The target was the heme utilization protein HutZ from Gammaproteobacteria, possibly a single domain of it.

Target sequence: MTNQQQCQAFFASRKSLVLSTYNQAGLIETSAAPFVTDSEGYLYLFISELAQHTQNILGMLSETTTPPFSVSKHNGLVSCLLISDERETEQMFARERLSLQAIPRLVAKKEANYSIVLSLFEQQFGEVVQMLTSLPDFHLVQLTPESGGYVKGFGQAFRFEGCVCHALTPRRR

Starting minibinder: SRRSSRARRRRILRPFLRFVRRRRRRAKDPAEARRSAERLLEQFLAWIGALDEDDPDVREVLREIRQ

All structures and binding outcomes here were predicted by computation, and none was measured experimentally.

The first step was Ser5Arg + Ala46Thr. Ser5, in the binder's first helix, grazed the target's Leu50, while Ala46, in its second, had no stable partner. Following these mutations, predicted binding was worse than for the starting sequence, which remained the parent. Neither residue found anything new, and the binder's Arg11 came off the target's Pro136, but the contacts offered no clear explanation.

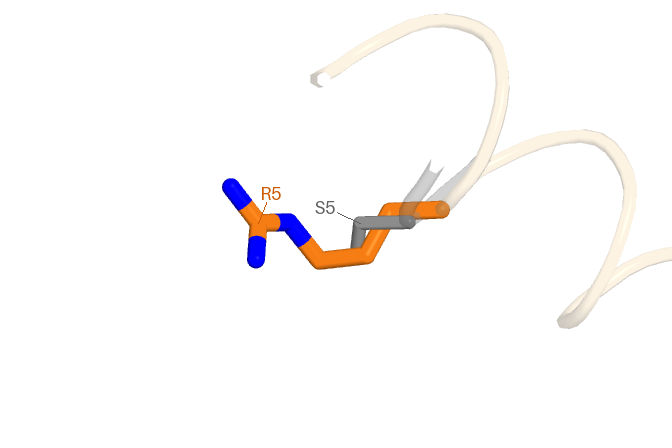
Ser5Arg, with no target residue near enough to draw; close-ups show old side chains in gray, new ones in orange and target residues in blue. Dashes in these pictures mark polar contacts in a single prediction; the text counts only contacts that most of the models share.

Next came Arg9Asn + Arg23Glu. Arg9 lay against the target's Leu50, and Arg23 formed a salt bridge with its Glu127. Edited this way, the binder was expected to bind less strongly. Asn9 still reached Leu50, but the bridge was gone and several other binder contacts slipped. Placing an acid opposite another acid was the likely cost.

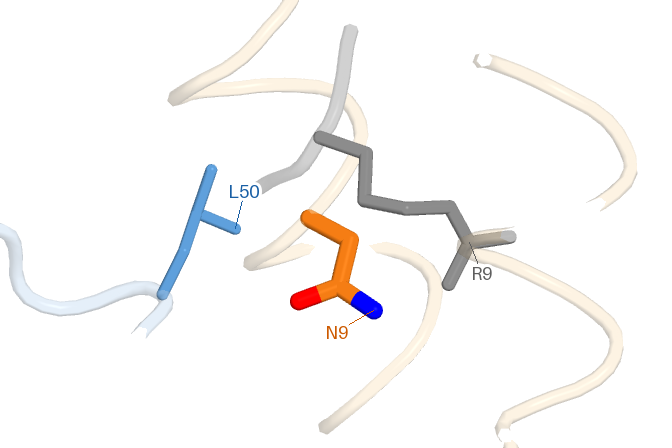
Arg9Asn beside the target's Leu50.

In Ile12Leu + Gln43Glu, the old isoleucine touched the target's Leu50 and Asp137, and the glutamine its Val128. Engineered into the parent sequence, the pair loosened modelled binding. Leu12 added the target's Leu135, whereas Glu43 only skimmed Val128. A carboxylate may have suited that nonpolar surface poorly, though the two effects were not separated.

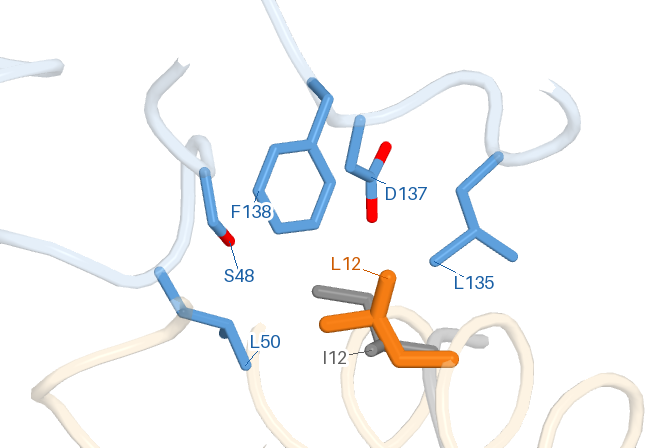
Ile12Leu with the target's Ser48, Leu50, Leu135, Asp137 and Phe138.

Ile12Tyr changed the same isoleucine alone. Its predicted effect was about neutral, and it was not kept. The tyrosine touched the target's Leu50, Leu135 and Phe138 and hydrogen-bonded to its Ser48 and the backbone of Asp137. There was evidently room for a ring, but the cost of burying a hydroxyl may have offset the new interactions.

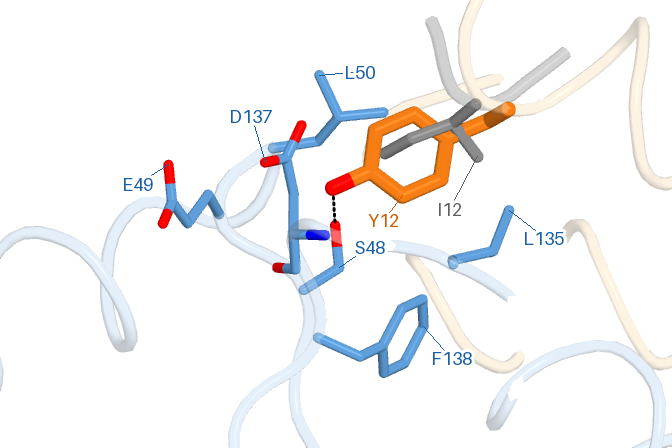
Ile12Tyr with the target's Ser48, Leu50, Leu135, Asp137 and Phe138.

Phe16Leu + Gln43Met replaced residues resting on the target's Met131 and Val128, respectively. Relative to the parent sequence, the variant was predicted to bind about the same, so the parent stayed. Both new side chains kept those partners, suggesting that aliphatic groups could do either job.

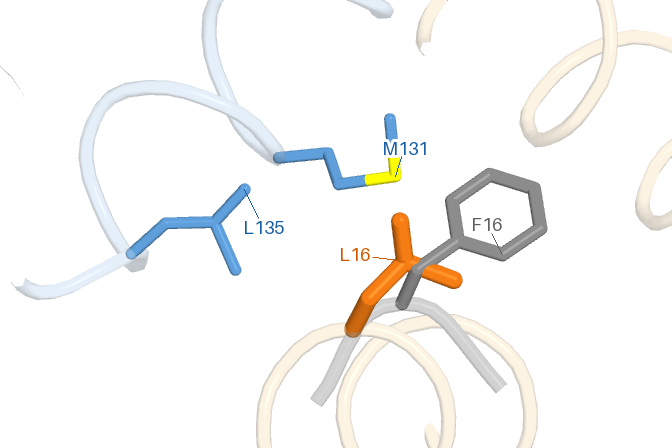
Phe16Leu near the target's Met131 and Leu135.

The next step was Phe19Ile + Phe44Lys + Ala50Glu. Phe19 touched the target's Met131, Phe44 its Met131, Leu132 and Leu135, and Ala50, in a binder loop, its Leu50. Following these changes, computed binding was worse. The binder shifted, with Lys44 pairing with the target's Asp137 and Glu50 moving to its Ala51 and Gln52. Both Ile19 and Lys44 left Met131, and the new polar contacts probably did not repay the lost hydrophobic cover.

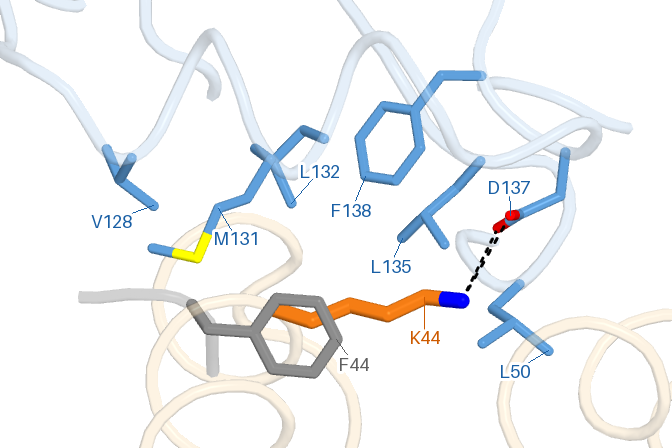
Phe44Lys with the target's Met131, Leu132, Leu135, Asp137 and Phe138.

Leu40Tyr altered a second-helix residue seated on the target's Val128. With this mutation, the binder was expected to hold less tightly. Tyr40 gave up Val128 and merely brushed the target's Glu127, so the long, rigid ring apparently could not settle where leucine had.

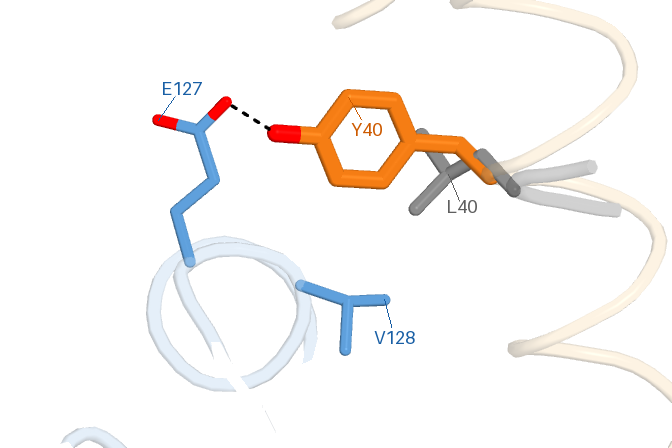
Leu40Tyr by the target's Glu127 and Val128.

Leu40Thr + Phe44Tyr + Leu51Lys took in that leucine, the phenylalanine over the target's Met131, Leu132 and Leu135, and a loop leucine against its Leu50. Introduced together, they loosened predicted binding. Thr40 traded the target's Val128 for Met131, and Tyr44 turned to hydrogen-bond with its Asp137. The binder's Lys51 and Ala50 both lost hold of Leu50. Added polarity on a largely greasy face was a plausible cause.

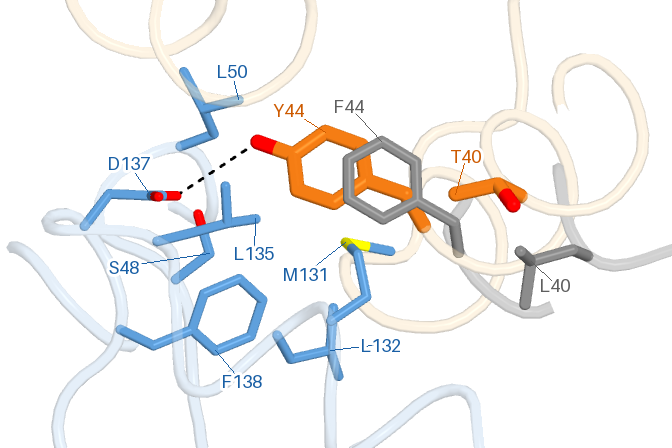
Phe44Tyr and Leu40Thr with the target's Met131, Leu132, Leu135, Asp137 and Phe138.

Phe16Arg + Arg23His + Gln43His changed residues that met the target's Met131, Glu127 and Val128, in that order. The computed effect was unfavorable. The binder moved, Arg16 formed a salt bridge with the target's Asp137, and neither histidine found a lasting partner. Losing all those original contacts presumably outweighed the new bridge.

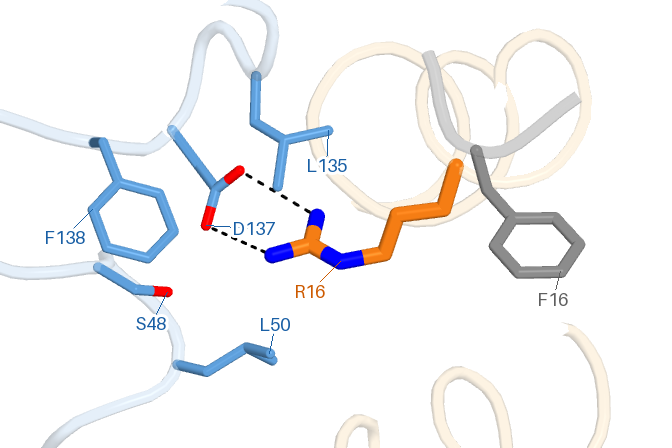
Phe16Arg, with the old binder laid onto the new pose, near the target's Leu135, Asp137 and Phe138.

In Arg8Gln + Arg23Lys, the first arginine leaned on the target's Leu50 and the second paired with its Glu127. Relative to the parent sequence, this variant was predicted to bind better, and it became the new parent. Lys23 preserved the bridge, Gln8 only grazed Leu50, and the binder's Phe19 gained the target's Gln130. Packing on the target's Leu135 and Pro136 actually diminished, so the contacts did not readily explain the gain.

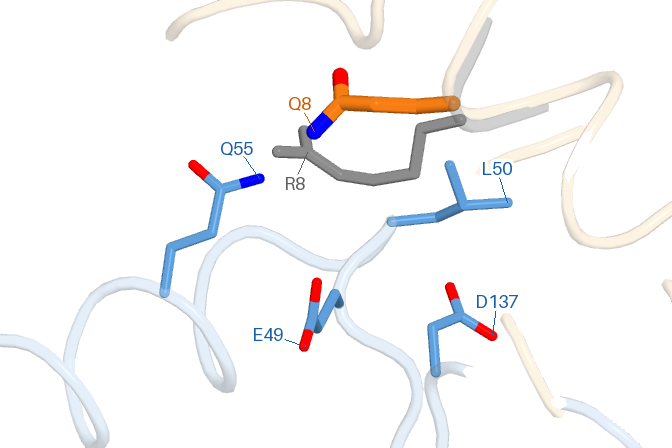
Arg8Gln with the target's Glu49, Leu50, Gln55 and Asp137.

Arg11Lys + Ser36Thr + Gln43Asn followed. Arg11 now lightly touched the target's Glu49 and Pro136, Ser36 skimmed its Glu127, and Gln43 lay on its Val128. After these mutations, predicted binding was far worse. Lys11 still brushed Pro136, but Thr36 and Asn43 had no stable contact. Asparagine may have been too short to reach Val128, although that hardly accounted for so large a drop.

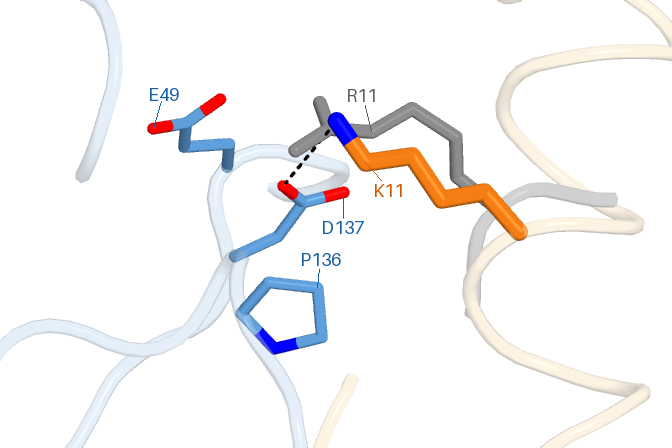
Arg11Lys near the target's Glu49, Pro136 and Asp137.

Gln8Leu replaced the glutamine just touching the target's Leu50. So edited, the binder was expected to bind less strongly. Leu8 made more contact, lying against the target's Glu49, Leu50 and Asp137, but a nonpolar group may have screened those acids from water without offering a hydrogen bond.

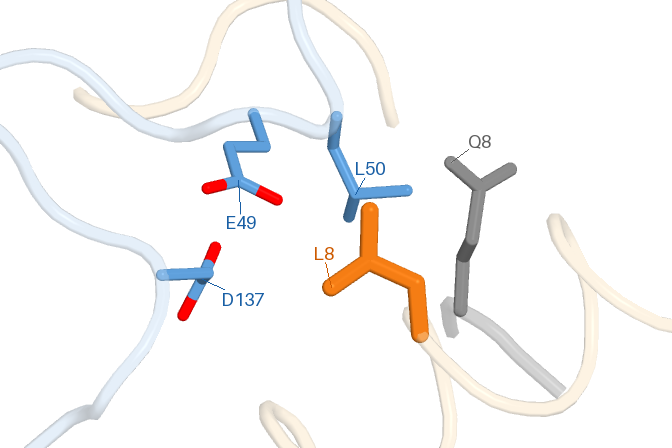
Gln8Leu with the target's Glu49, Leu50 and Asp137.

Phe44Leu changed the ring lying on the target's Met131, Leu132 and Leu135. Engineered into the parent sequence, it tightened modelled binding and was carried forward. Leu44 touched the target's Met131 and Phe138. A smaller side chain that was still fully nonpolar probably fitted this patch more comfortably.

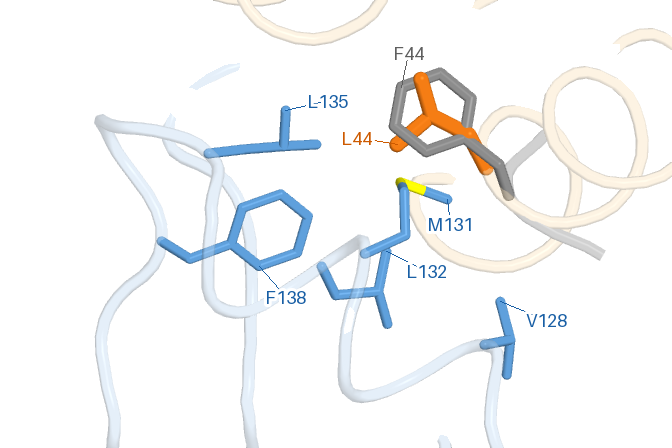
Phe44Leu with the target's Val128, Met131, Leu132, Leu135 and Phe138.

Gln43Tyr returned to the residue over the target's Val128. The predicted effect was roughly neutral, and the parent was retained. Tyr43 kept that contact, as methionine had, while the binder's Trp47 lost the target's Phe138. Reaching Val128 seemed to matter more than which side chain did so.

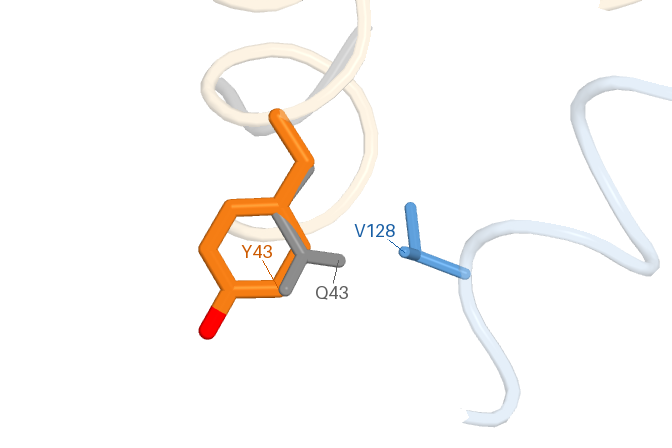
Gln43Tyr against the target's Val128.

Next was Phe19Trp + Trp47Glu + Ile48Leu. Phe19 touched the target's Met131, and Ile48 its Ser48 and Leu50. Trp47 sat among the target's Pro34, Phe121, Phe125, Leu132 and Phe138, hydrogen-bonding to the backbone of its Phe46. Relative to the parent sequence, the variant was predicted to bind far worse. No reliable pose emerged, so new contacts could not be assigned. A charge in that hydrophobic pocket was the likeliest culprit, though it was not tested alone.

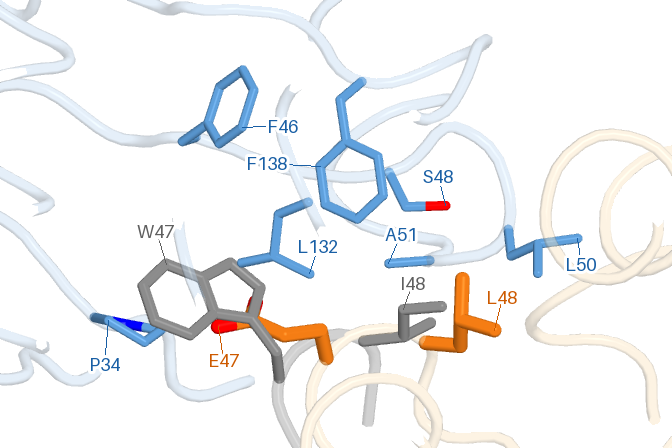
Trp47Glu and Ile48Leu, laid onto the earlier pose, with the target's Pro34, Phe46, Ser48, Leu50, Leu132 and Phe138.

Ser4Arg + Trp47Leu + Ile48Val changed the same tryptophan and isoleucine, plus a serine grazing the target's Leu50. Following these mutations, computed binding was about as good as the parent's, and they were not adopted. Arg4 brushed the target's Gln55. Leu47 held the target's Pro34, Phe125 and Leu132 without the hydrogen bond, while Val48 and the binder's Ile12 picked up its Phe138. That repacking may have compensated for the missing indole.

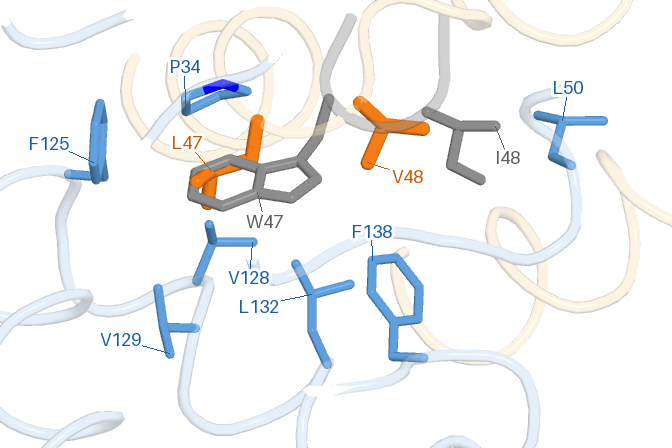
Trp47Leu and Ile48Val with the target's Pro34, Leu50, Phe125, Leu132 and Phe138.

Ile48Arg altered only the isoleucine against the target's Ser48 and Leu50. With it, the binder was expected to bind far less strongly, and the complex could not be modelled with confidence. Since valine had been tolerated, this enclosed position probably could not accommodate a long, charged side chain.

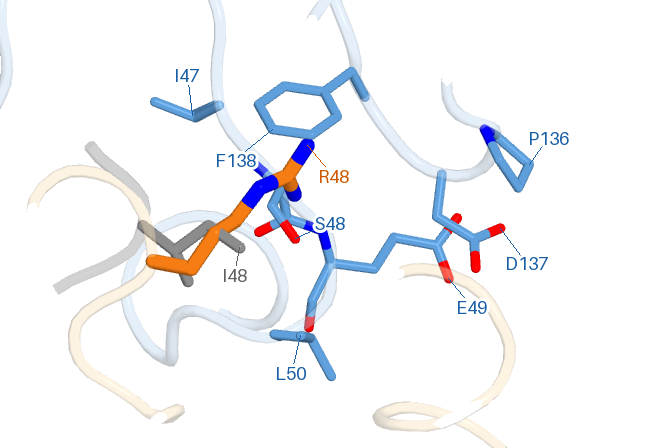
Ile48Arg, laid onto the earlier pose, with the target's Ser48, Glu49, Leu50, Asp137 and Phe138.

Trp47Leu + Ile48Val revisited the pocket tryptophan and its neighbor on the target's Ser48 and Leu50, this time leaving the binder's Ser4 alone. Built into the parent sequence, the pair roughly preserved predicted binding and was not kept. Leu47 and Val48 made the same contacts as before, implying that Ser4Arg had contributed little.

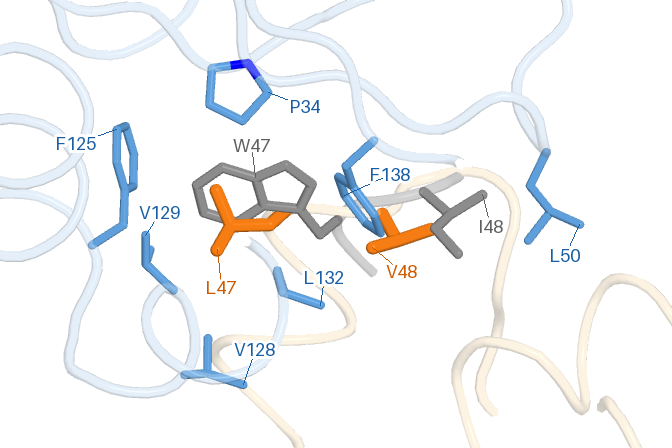
Trp47Leu and Ile48Val among the target's Pro34, Phe125, Val128, Leu132 and Phe138.

In Ser5Arg + Arg9Asn + Pro15Ala, Ser5 had no stable partner, Arg9 skimmed the target's Leu50, and Pro15 rested on its Pro136. The predicted effect was favorable, and the variant became the parent. Arg5 and Asn9 only brushed Leu50, while Ala15 covered the target's Leu135 and Pro136, and the binder's Gln8 hydrogen-bonded to the target's Glu49. Removing a proline may have regularized the first helix. The other two mutations had each appeared in weaker variants, but no step isolated any of the three.

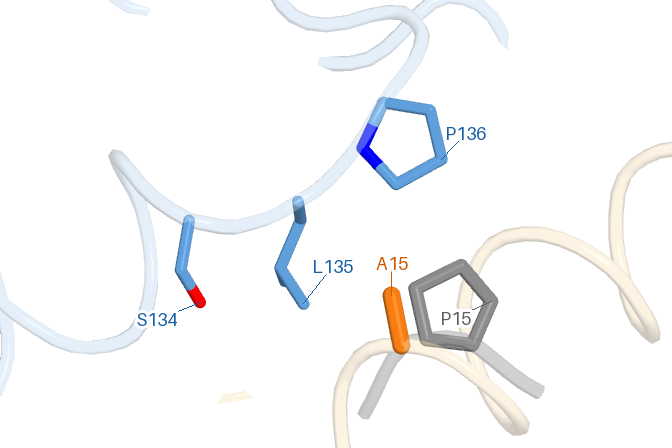
Pro15Ala with the target's Ser134, Leu135 and Pro136.

That design was the best overall, carrying Ser5Arg + Arg8Gln + Arg9Asn + Pro15Ala + Arg23Lys + Phe44Leu. It was predicted to bind far better than the start, with a confidently modelled interface.

Final sequence: SRRSRRAQNRRILRAFLRFVRRKRRRAKDPAEARRSAERLLEQLLAWIGALDEDDPDVREVLREIRQ

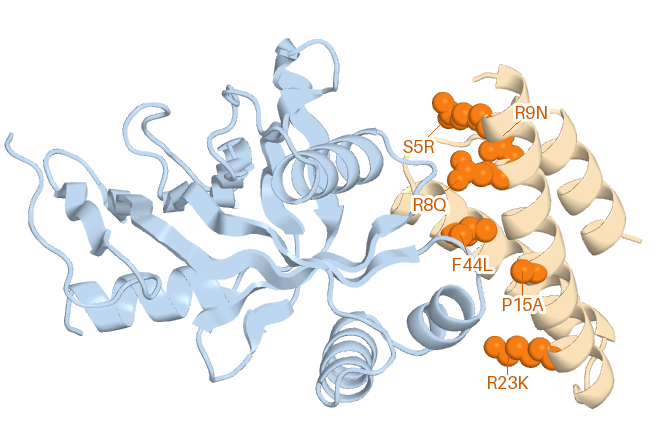
The final complex, with the target pale blue, the binder pale orange and side chains that differ from the start as orange spheres.

The predictions favored a nonpolar core on the binder's second helix. Position 47 filled the pocket at the target's Pro34, Phe121, Phe125 and Leu132 with tryptophan, though leucine served alongside Val48. Position 48 called for a compact hydrophobe such as isoleucine. Leucine did best at 40 and 44, over the target's Val128, Met131 and Leu135, and 43 suited an uncharged side chain able to reach Val128.

On the first helix, the predictions favored hydrophobes at 12, against the target's Leu50, and at 16 and 19, over its Met131, with alanine at 15 in the best design. Polar residues suited the acidic rim: Gln8 by the target's Glu49, Arg11 by its Asp137, and lysine or arginine at 23 opposite its Glu127. The things to avoid were charge in the core, above all at 47 and 48, tyrosine at 40, leucine at 8, and new polar contacts bought at the expense of hydrophobic packing.